User: The target is a DNA-binding protein H-NS-like C-terminal domain-containing protein from Burkholderiaceae: MSESDSAKLAAVAWIREQMDRHALTFDDLVEAGCFDKVATASSGAEEPAPSPATGAAPKPAGARPLYRNAMGQSWDGQGEYPDWLQRAVNAGQSIEFFRVD

The starting design is a 94-residue minibinder: SMMAVIIKIFFLFILLYLAMNGSKEALRMLKMNYRMLRRYVKRMIKRDPSLSKKTKRRLRRIVRLLKRMVRKLKKGKLSPADLIKEGNKVMANV

Predicted complex (target, then binder):
Amino acid sequence: MSESDSAKLAAVAWIREQMDRHALTFDDLVEAGCFDKVATASSGAEEPAPSPATGAAPKPAGARPLYRNAMGQSWDGQGEYPDWLQRAVNAGQSIEFFRVD
Amino acid sequence: SMMAVIIKIFFLFILLYLAMNGSKEALRMLKMNYRMLRRYVKRMIKRDPSLSKKTKRRLRRIVRLLKRMVRKLKKGKLSPADLIKEGNKVMANV
């Protein structure tokens, strides 16, 4: 058994111990979507093509929250989630993680 | 929330471990998720009035320590023992 292998095992055991102290397991991270392929084509579903031009006059958006991802895509918090945000939520991430304002 | 921060911290520890073992995908994910956590923490500090000065200080320190670990990893200077040592410093602020 090499020192490198022993040190690697110790690091994994340390991570597990810290998670146990917070009542978390690796399965909890999996269920939260940390290991999901966020770029997987969940956006491959056919776009609905509604024409929402019927419309209630929307209120001016001066106080609406703004959400933004690391790629620079943004959303004003109105309507359905954009594809990038829906993928992140499907992967178990909180939408509050993307909030910028 | 603090729970979201804690979950992401553990994910970053796993990514650090995988990236130090040679995973290029883990390295990409590490850098991206670190930046997302940094932004989230910055927003929490700025906009959550219920956070004490002590909690804000701890959050800033967590981000600094994680940045240092990422930087050491990118330079090939983060060993499994370093992960434990620096990780204990991170968890002391959680």

Where does it sit?

Expert: Its first and fourth helices lie against a largely nonpolar helical surface of the target that includes Ala11, Trp14, Ile15 and His22. The first also reaches the target's loop residues Cys34 and Phe35, while the second meets the target's Phe97. All structures and binding outcomes here are computed by a model, not measured. Each mutant is compared with the parent, the best design so far.

User: Binder Asn21, in the first helix, rests against the target's Lys8. Is binding up, down or flat after N21E?

Expert: Flat, by prediction, so the parent stays. Glu21 forms a salt bridge with that lysine, while binder Tyr17 loses the target's Ala11. The charge pair may barely repay the cost of shedding water.

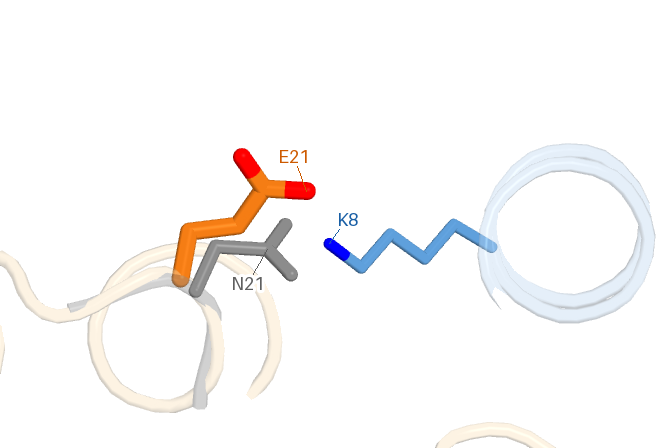
N21E beside target Lys8, with the old side chain gray, the new one orange and target residues blue. Dashes in these pictures mark polar contacts in a single prediction; a bond that most other predictions lack is treated as absent in the text.

User: Binder Ile84, in the fourth helix, touches target Ala10, Ala11 and Trp14, and Val94, at the binder's tip, touches target His22. Will I84L+V94A let it engage more strongly?

Expert: No, less strongly in the model, and the pair is dropped. There is no reliable pose to explain why, and neither change can be blamed alone.

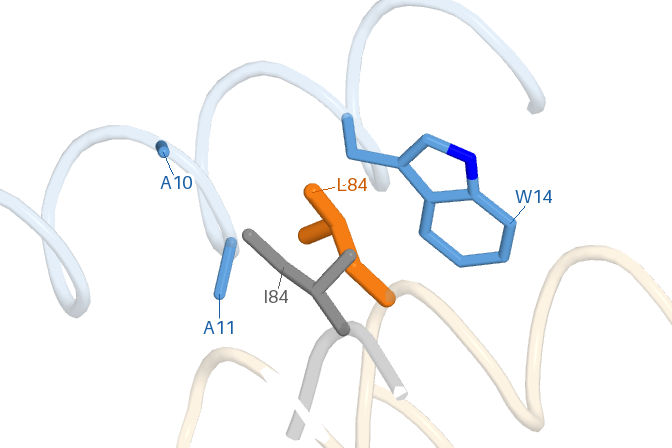
I84L with target Ala10, Ala11 and Trp14.

User: The binder's own Lys8, in the first helix, lies on target Phe97. If the parent acquires K8R, which way does binding move?

Expert: Upward, the model predicts, and this becomes the parent. Arg8 hydrogen-bonds to the target's Ala32 backbone and Gln93, and packs against Cys34, Gln93, Phe97 and Phe98. Binder Ala4 also gains a backbone hydrogen bond to Gln93. Arginine keeps the charge, but its broad, flat tip donates hydrogen bonds in more directions, probably letting it bridge these parts of the target.

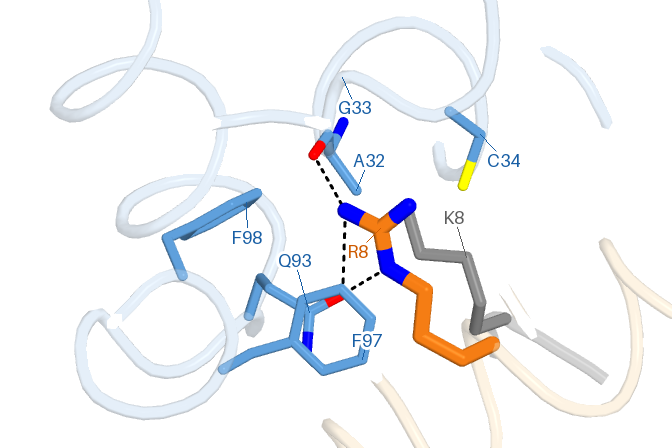
K8R with target Ala32, Cys34, Gln93, Phe97 and Phe98.

User: Binder Arg8 now makes those bonds, and Asn88, in the fourth helix, packs against and hydrogen-bonds to target Trp14. Explain what R8W+N88I does to binding.

Expert: It severely impairs predicted binding, and the parent stands. No trustworthy pose emerges. Tryptophan cannot reproduce arginine's bonding, and isoleucine's side chain cannot hydrogen-bond, so either loss might matter.

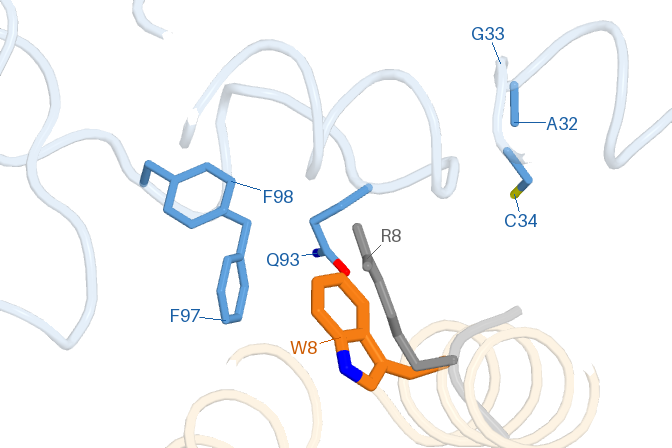
R8W with target Ala32, Cys34, Gln93, Phe97 and Phe98.

User: Binder Phe10, in the first helix, contacts target Gln18, Met19, His22 and Leu24. Leu37, in the second, contacts target Phe97. With F10Y+L37K, is the complex more or less stable?

Expert: Much less stable, as modelled, so neither change is kept. The pose is too uncertain to read, but burying a hydroxyl or a charge against greasy surfaces could each be costly.

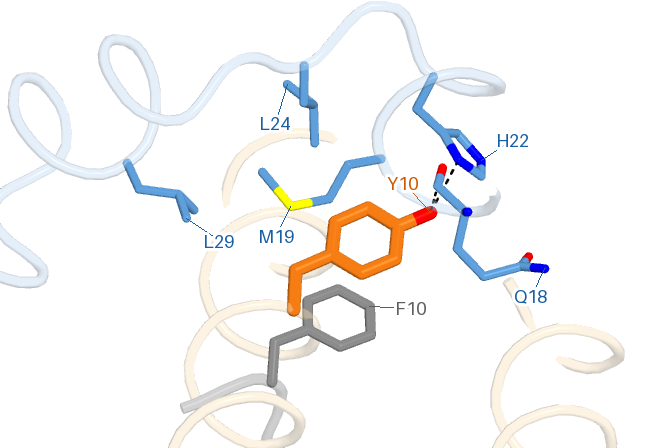
F10Y with target Gln18, Met19, His22 and Leu24.

User: Binder Phe10 still has those contacts, while Glu86, in the fourth helix, has no lasting one. Up, down or flat after F10I+E86D?

Expert: Up in the prediction, making this the parent. Ile10 keeps the target's Gln18 and Met19, and Asp86 stays off the interface. Binder Asn21 gains a hydrogen bond to target Lys8, though some packing disappears, including Arg8 against target Phe98. A compact nonpolar residue may fit better at position 10, but the two changes are not separated.

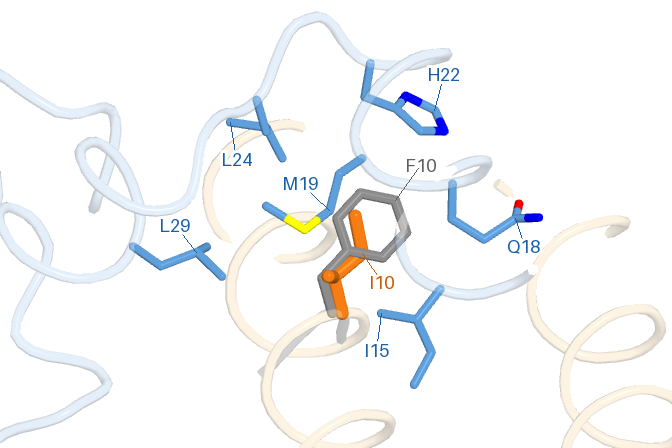
F10I with target Ile15, Gln18, Met19, His22 and Leu24.

User: Binder Arg8 bridges target Ala32 and Gln93, and Met29, in the second helix, grazes target Cys34 and Asp36. Will R8S+M29W strengthen engagement?

Expert: No, it is expected to weaken it, and the parent stays. Ser8 retains only target Phe97, and binder Ala4 loses its bond to Gln93. Trp29 reaches the target's Lys37 and Met71, but that apparently cannot replace the arginine's network.

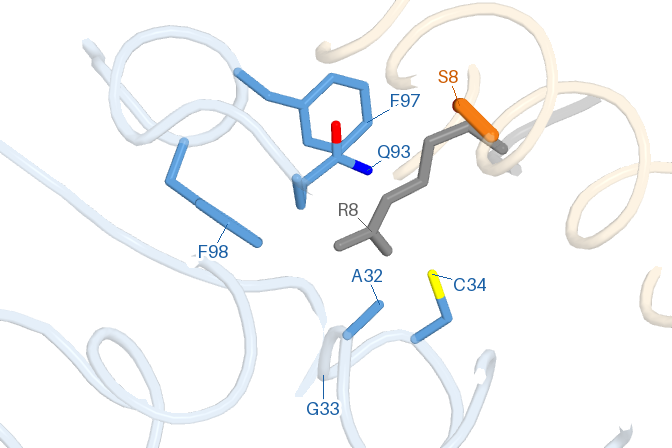
R8S with target Ala32, Cys34, Gln93 and Phe97.

User: In the binder's fourth helix, Gly87 just brushes target Trp14, and Asn88 hydrogen-bonds to it. Which way does G87W+N88D move binding?

Expert: Sharply downward in the model, so the pair is discarded. Without a dependable pose, I can only suggest that a bulky ring crowds Trp14, or that a negative charge sits poorly beside it.

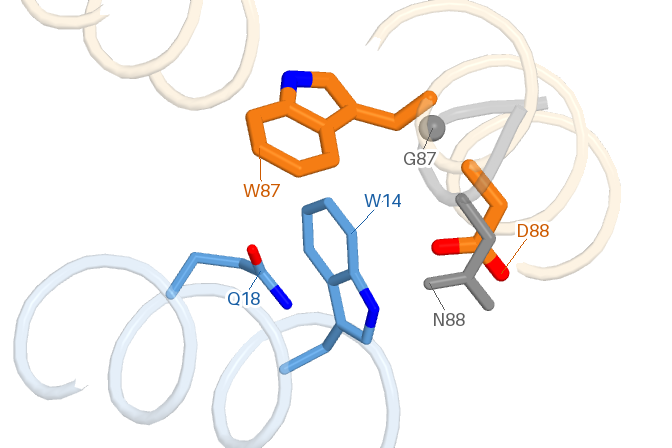
G87W+N88D with target Trp14 and Gln18.

User: Binder Ile14, in the first helix, packs against target Ile15. What does I14T do?

Expert: It impairs predicted binding and is not kept. Thr14 only skims the target's Ile15, Leu29 and Phe35, and contacts elsewhere rearrange. Threonine is branched like isoleucine but smaller and polar, so it probably fills this oily patch poorly.

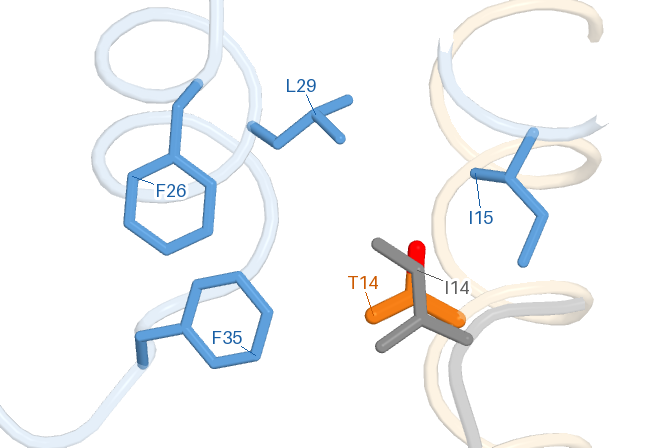
I14T with target Ile15, Phe26, Leu29 and Phe35.

User: Binder Tyr40, in the second helix, covers target Ser94, Glu96 and Phe97, while Val94 now only grazes target His22. Is the complex more or less stable with Y40H+V94A?

Expert: Less stable, by prediction, and the parent holds. His40 keeps Glu96 and Phe97 but loses Ser94, and Ala94 makes no persistent contact. The smaller ring may cover too little, though V94A appears in an earlier weakened mutant and could contribute.

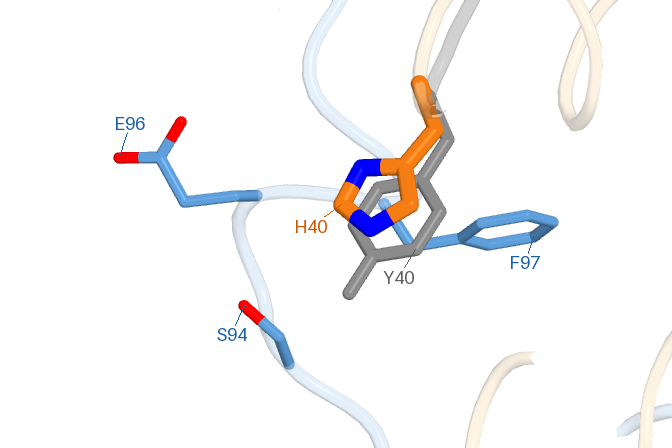
Y40H with target Ser94, Glu96 and Phe97.

User: Binder Ile84 still sits on target Ala10, Ala11 and Trp14. Up, down or flat after I84M?

Expert: Flat in the model, so isoleucine stays. Met84 touches the same residues, suggesting that a flexible nonpolar chain covers this surface about as well as a branched one.

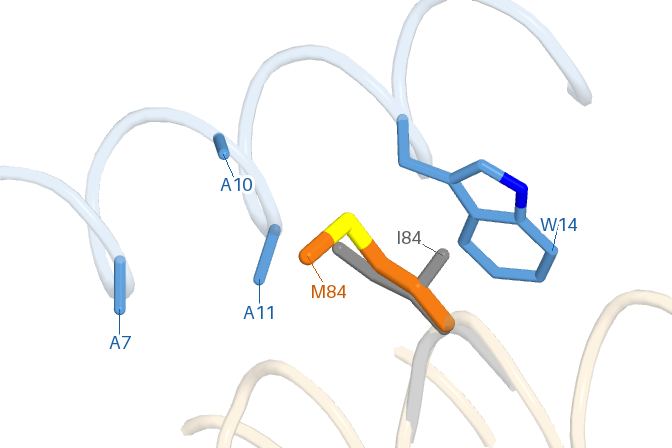
I84M with target Ala7, Ala10, Ala11 and Trp14.

User: Binder Asn21 hydrogen-bonds to target Lys8, and Met36, in the second helix, leans on target Phe97. Will N21D+M36V tighten the interaction?

Expert: No, the model expects it to loosen, and the parent remains. Asp21 makes a salt bridge with Lys8, but Val36 loses steady contact. The pose shifts, and binder Ala4 leaves the target's Gln93 and Ser94. Valine may be too short to reach Phe97, although the aspartate could share responsibility.

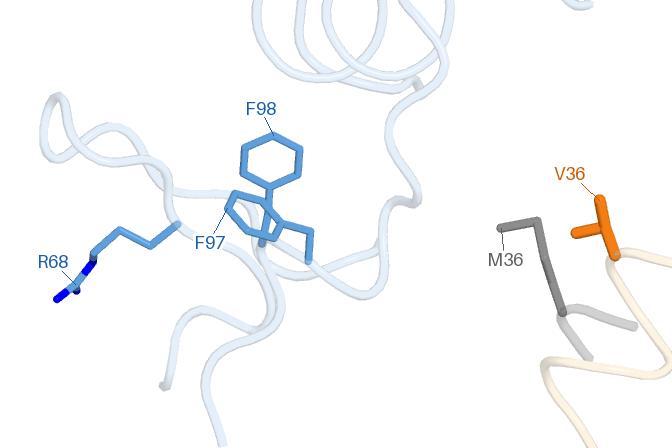
M36V with target Arg68, Phe97 and Phe98.

User: Binder Phe11, in the first helix, packs against target Cys34 and Phe35, and Gly87 brushes target Trp14. Where does F11N+G87A take binding?

Expert: Probably nowhere; the prediction is flat and the parent stays. Asn11 keeps only Cys34, binder Ile14 picks up Phe35, and Ala87 packs against Trp14, while binder Arg8 loses Cys34. The ring at position 11 seems dispensable, unless Ala87 masks its loss.

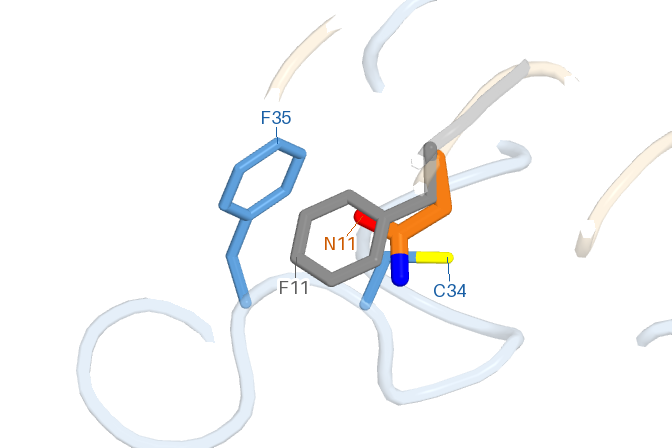
F11N with target Cys34 and Phe35.

User: Back to binder Ile84, on target Ala10, Ala11 and Trp14. Explain the effect of I84W.

Expert: It leaves predicted binding essentially unchanged and is not adopted. Trp84 keeps those contacts and adds the target's Ala7. The spot seems open enough to accept bulk without rewarding it.

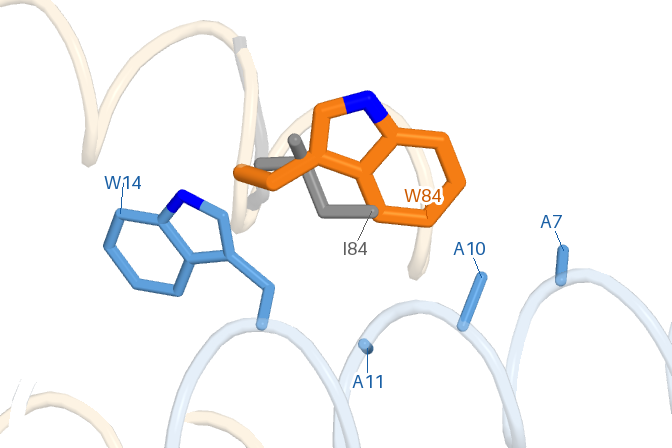
I84W with target Ala7, Ala10, Ala11 and Trp14.

User: In the binder's first helix, Ala4 touches target Gln93 and Ser94, its backbone bonding to Gln93. Arg8 bonds to target Ala32 and Gln93. More or less stable with A4I+R8V?

Expert: Far less stable in the calculation, so both are dropped. Ile4 keeps the packing but loses the backbone bond, and Val8 touches only target Phe97. Losing arginine's reach and hydrogen bonds is a likely cause, though every replacement of Arg8 so far comes with a second change.

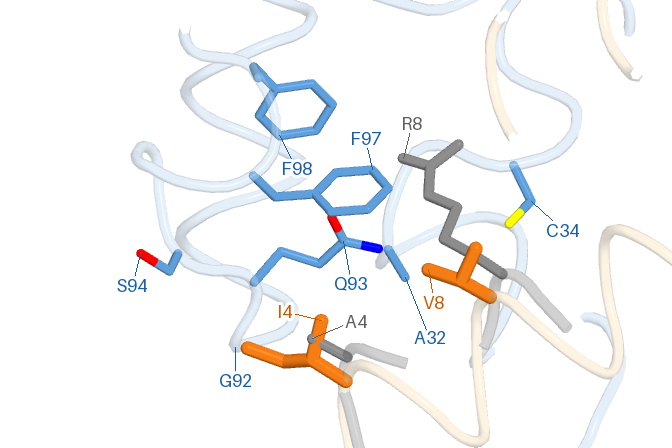
A4I+R8V with target Ala32, Cys34, Gln93, Ser94 and Phe97.

User: Binder Phe13, in the first helix, lies against target Trp14 and Ile15, and Asn21 hydrogen-bonds to target Lys8. Up, down or flat after F13L+N21Y?

Expert: Down, as predicted by the model, and the parent is retained. Leu13 keeps Trp14 but loses Ile15, while Tyr21 touches Lys8 without the hydrogen bond. Either the reduced nonpolar cover or the missing bond could account for it.

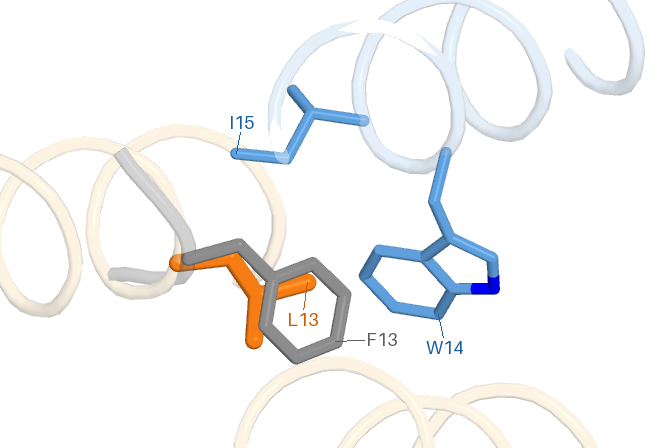
F13L with target Trp14 and Ile15.

User: Binder Phe11 contacts target Cys34 and Phe35, while Lys31, in the second helix, has no consistent target contact. Will F11A+K31E let the binder engage more strongly?

Expert: Yes, far more strongly by prediction, and it becomes the parent. Ala11 keeps Cys34, and Glu31 remains off the interface. Binder Ile14 and Leu15 now pack against target Phe35, and binder Asn33 hydrogen-bonds to the Cys34 backbone. Removing the ring may let that loop settle closer, with alanine suiting the spot better than the polar asparagine tried earlier. But K31E also reduces the binder's considerable positive charge, so neither change earns sole credit.

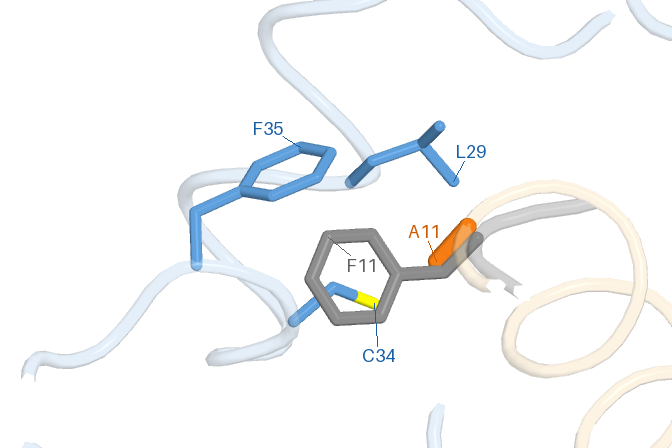
F11A with target Leu29, Cys34 and Phe35.

User: Which design is best overall?

Expert: That last mutant, carrying K8R+F10I+F11A+K31E+E86D. Its predicted binding is far better than the starting design's, and its interface is modelled with confidence. Its sequence is: SMMAVIIRIIALFILLYLAMNGSKEALRMLEMNYRMLRRYVKRMIKRDPSLSKKTKRRLRRIVRLLKRMVRKLKKGKLSPADLIKDGNKVMANV

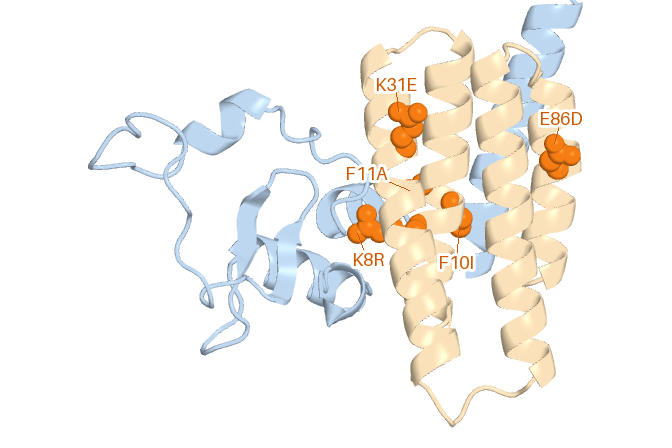
The final complex, with the target pale blue, the binder pale orange and side chains that differ from the start as orange spheres.

User: So what does this target want from a binder?

Expert: The predictions favor arginine at binder position 8, linking the target's Ala32 backbone to Gln93, with Ala4 bonded nearby. Along the same helix they favor compact nonpolar residues at 10 and 11, though both arrive with partner changes. Phe13, Ile14 and Leu15 supply nonpolar cover for the target's Trp14, Ile15 and Phe35.

In the binder's second helix, the best model places Met36, Leu37 and Tyr40 around target Phe97, while Asn33, Arg39 and Arg43 hydrogen-bond to target backbone. In the fourth, Asn88 bonds to target Trp14, and position 84 accepts isoleucine, methionine or tryptophan about equally. A salt bridge from position 21 to target Lys8 brings no predicted gain.

The predictions argue against a small polar residue at binder position 14. Less directly, because the evidence comes from paired changes, they also disfavor replacing Arg8 or Asn88, shrinking Phe13, Met36 or Tyr40, adding polarity at 10 or 37, and putting a large ring at 87.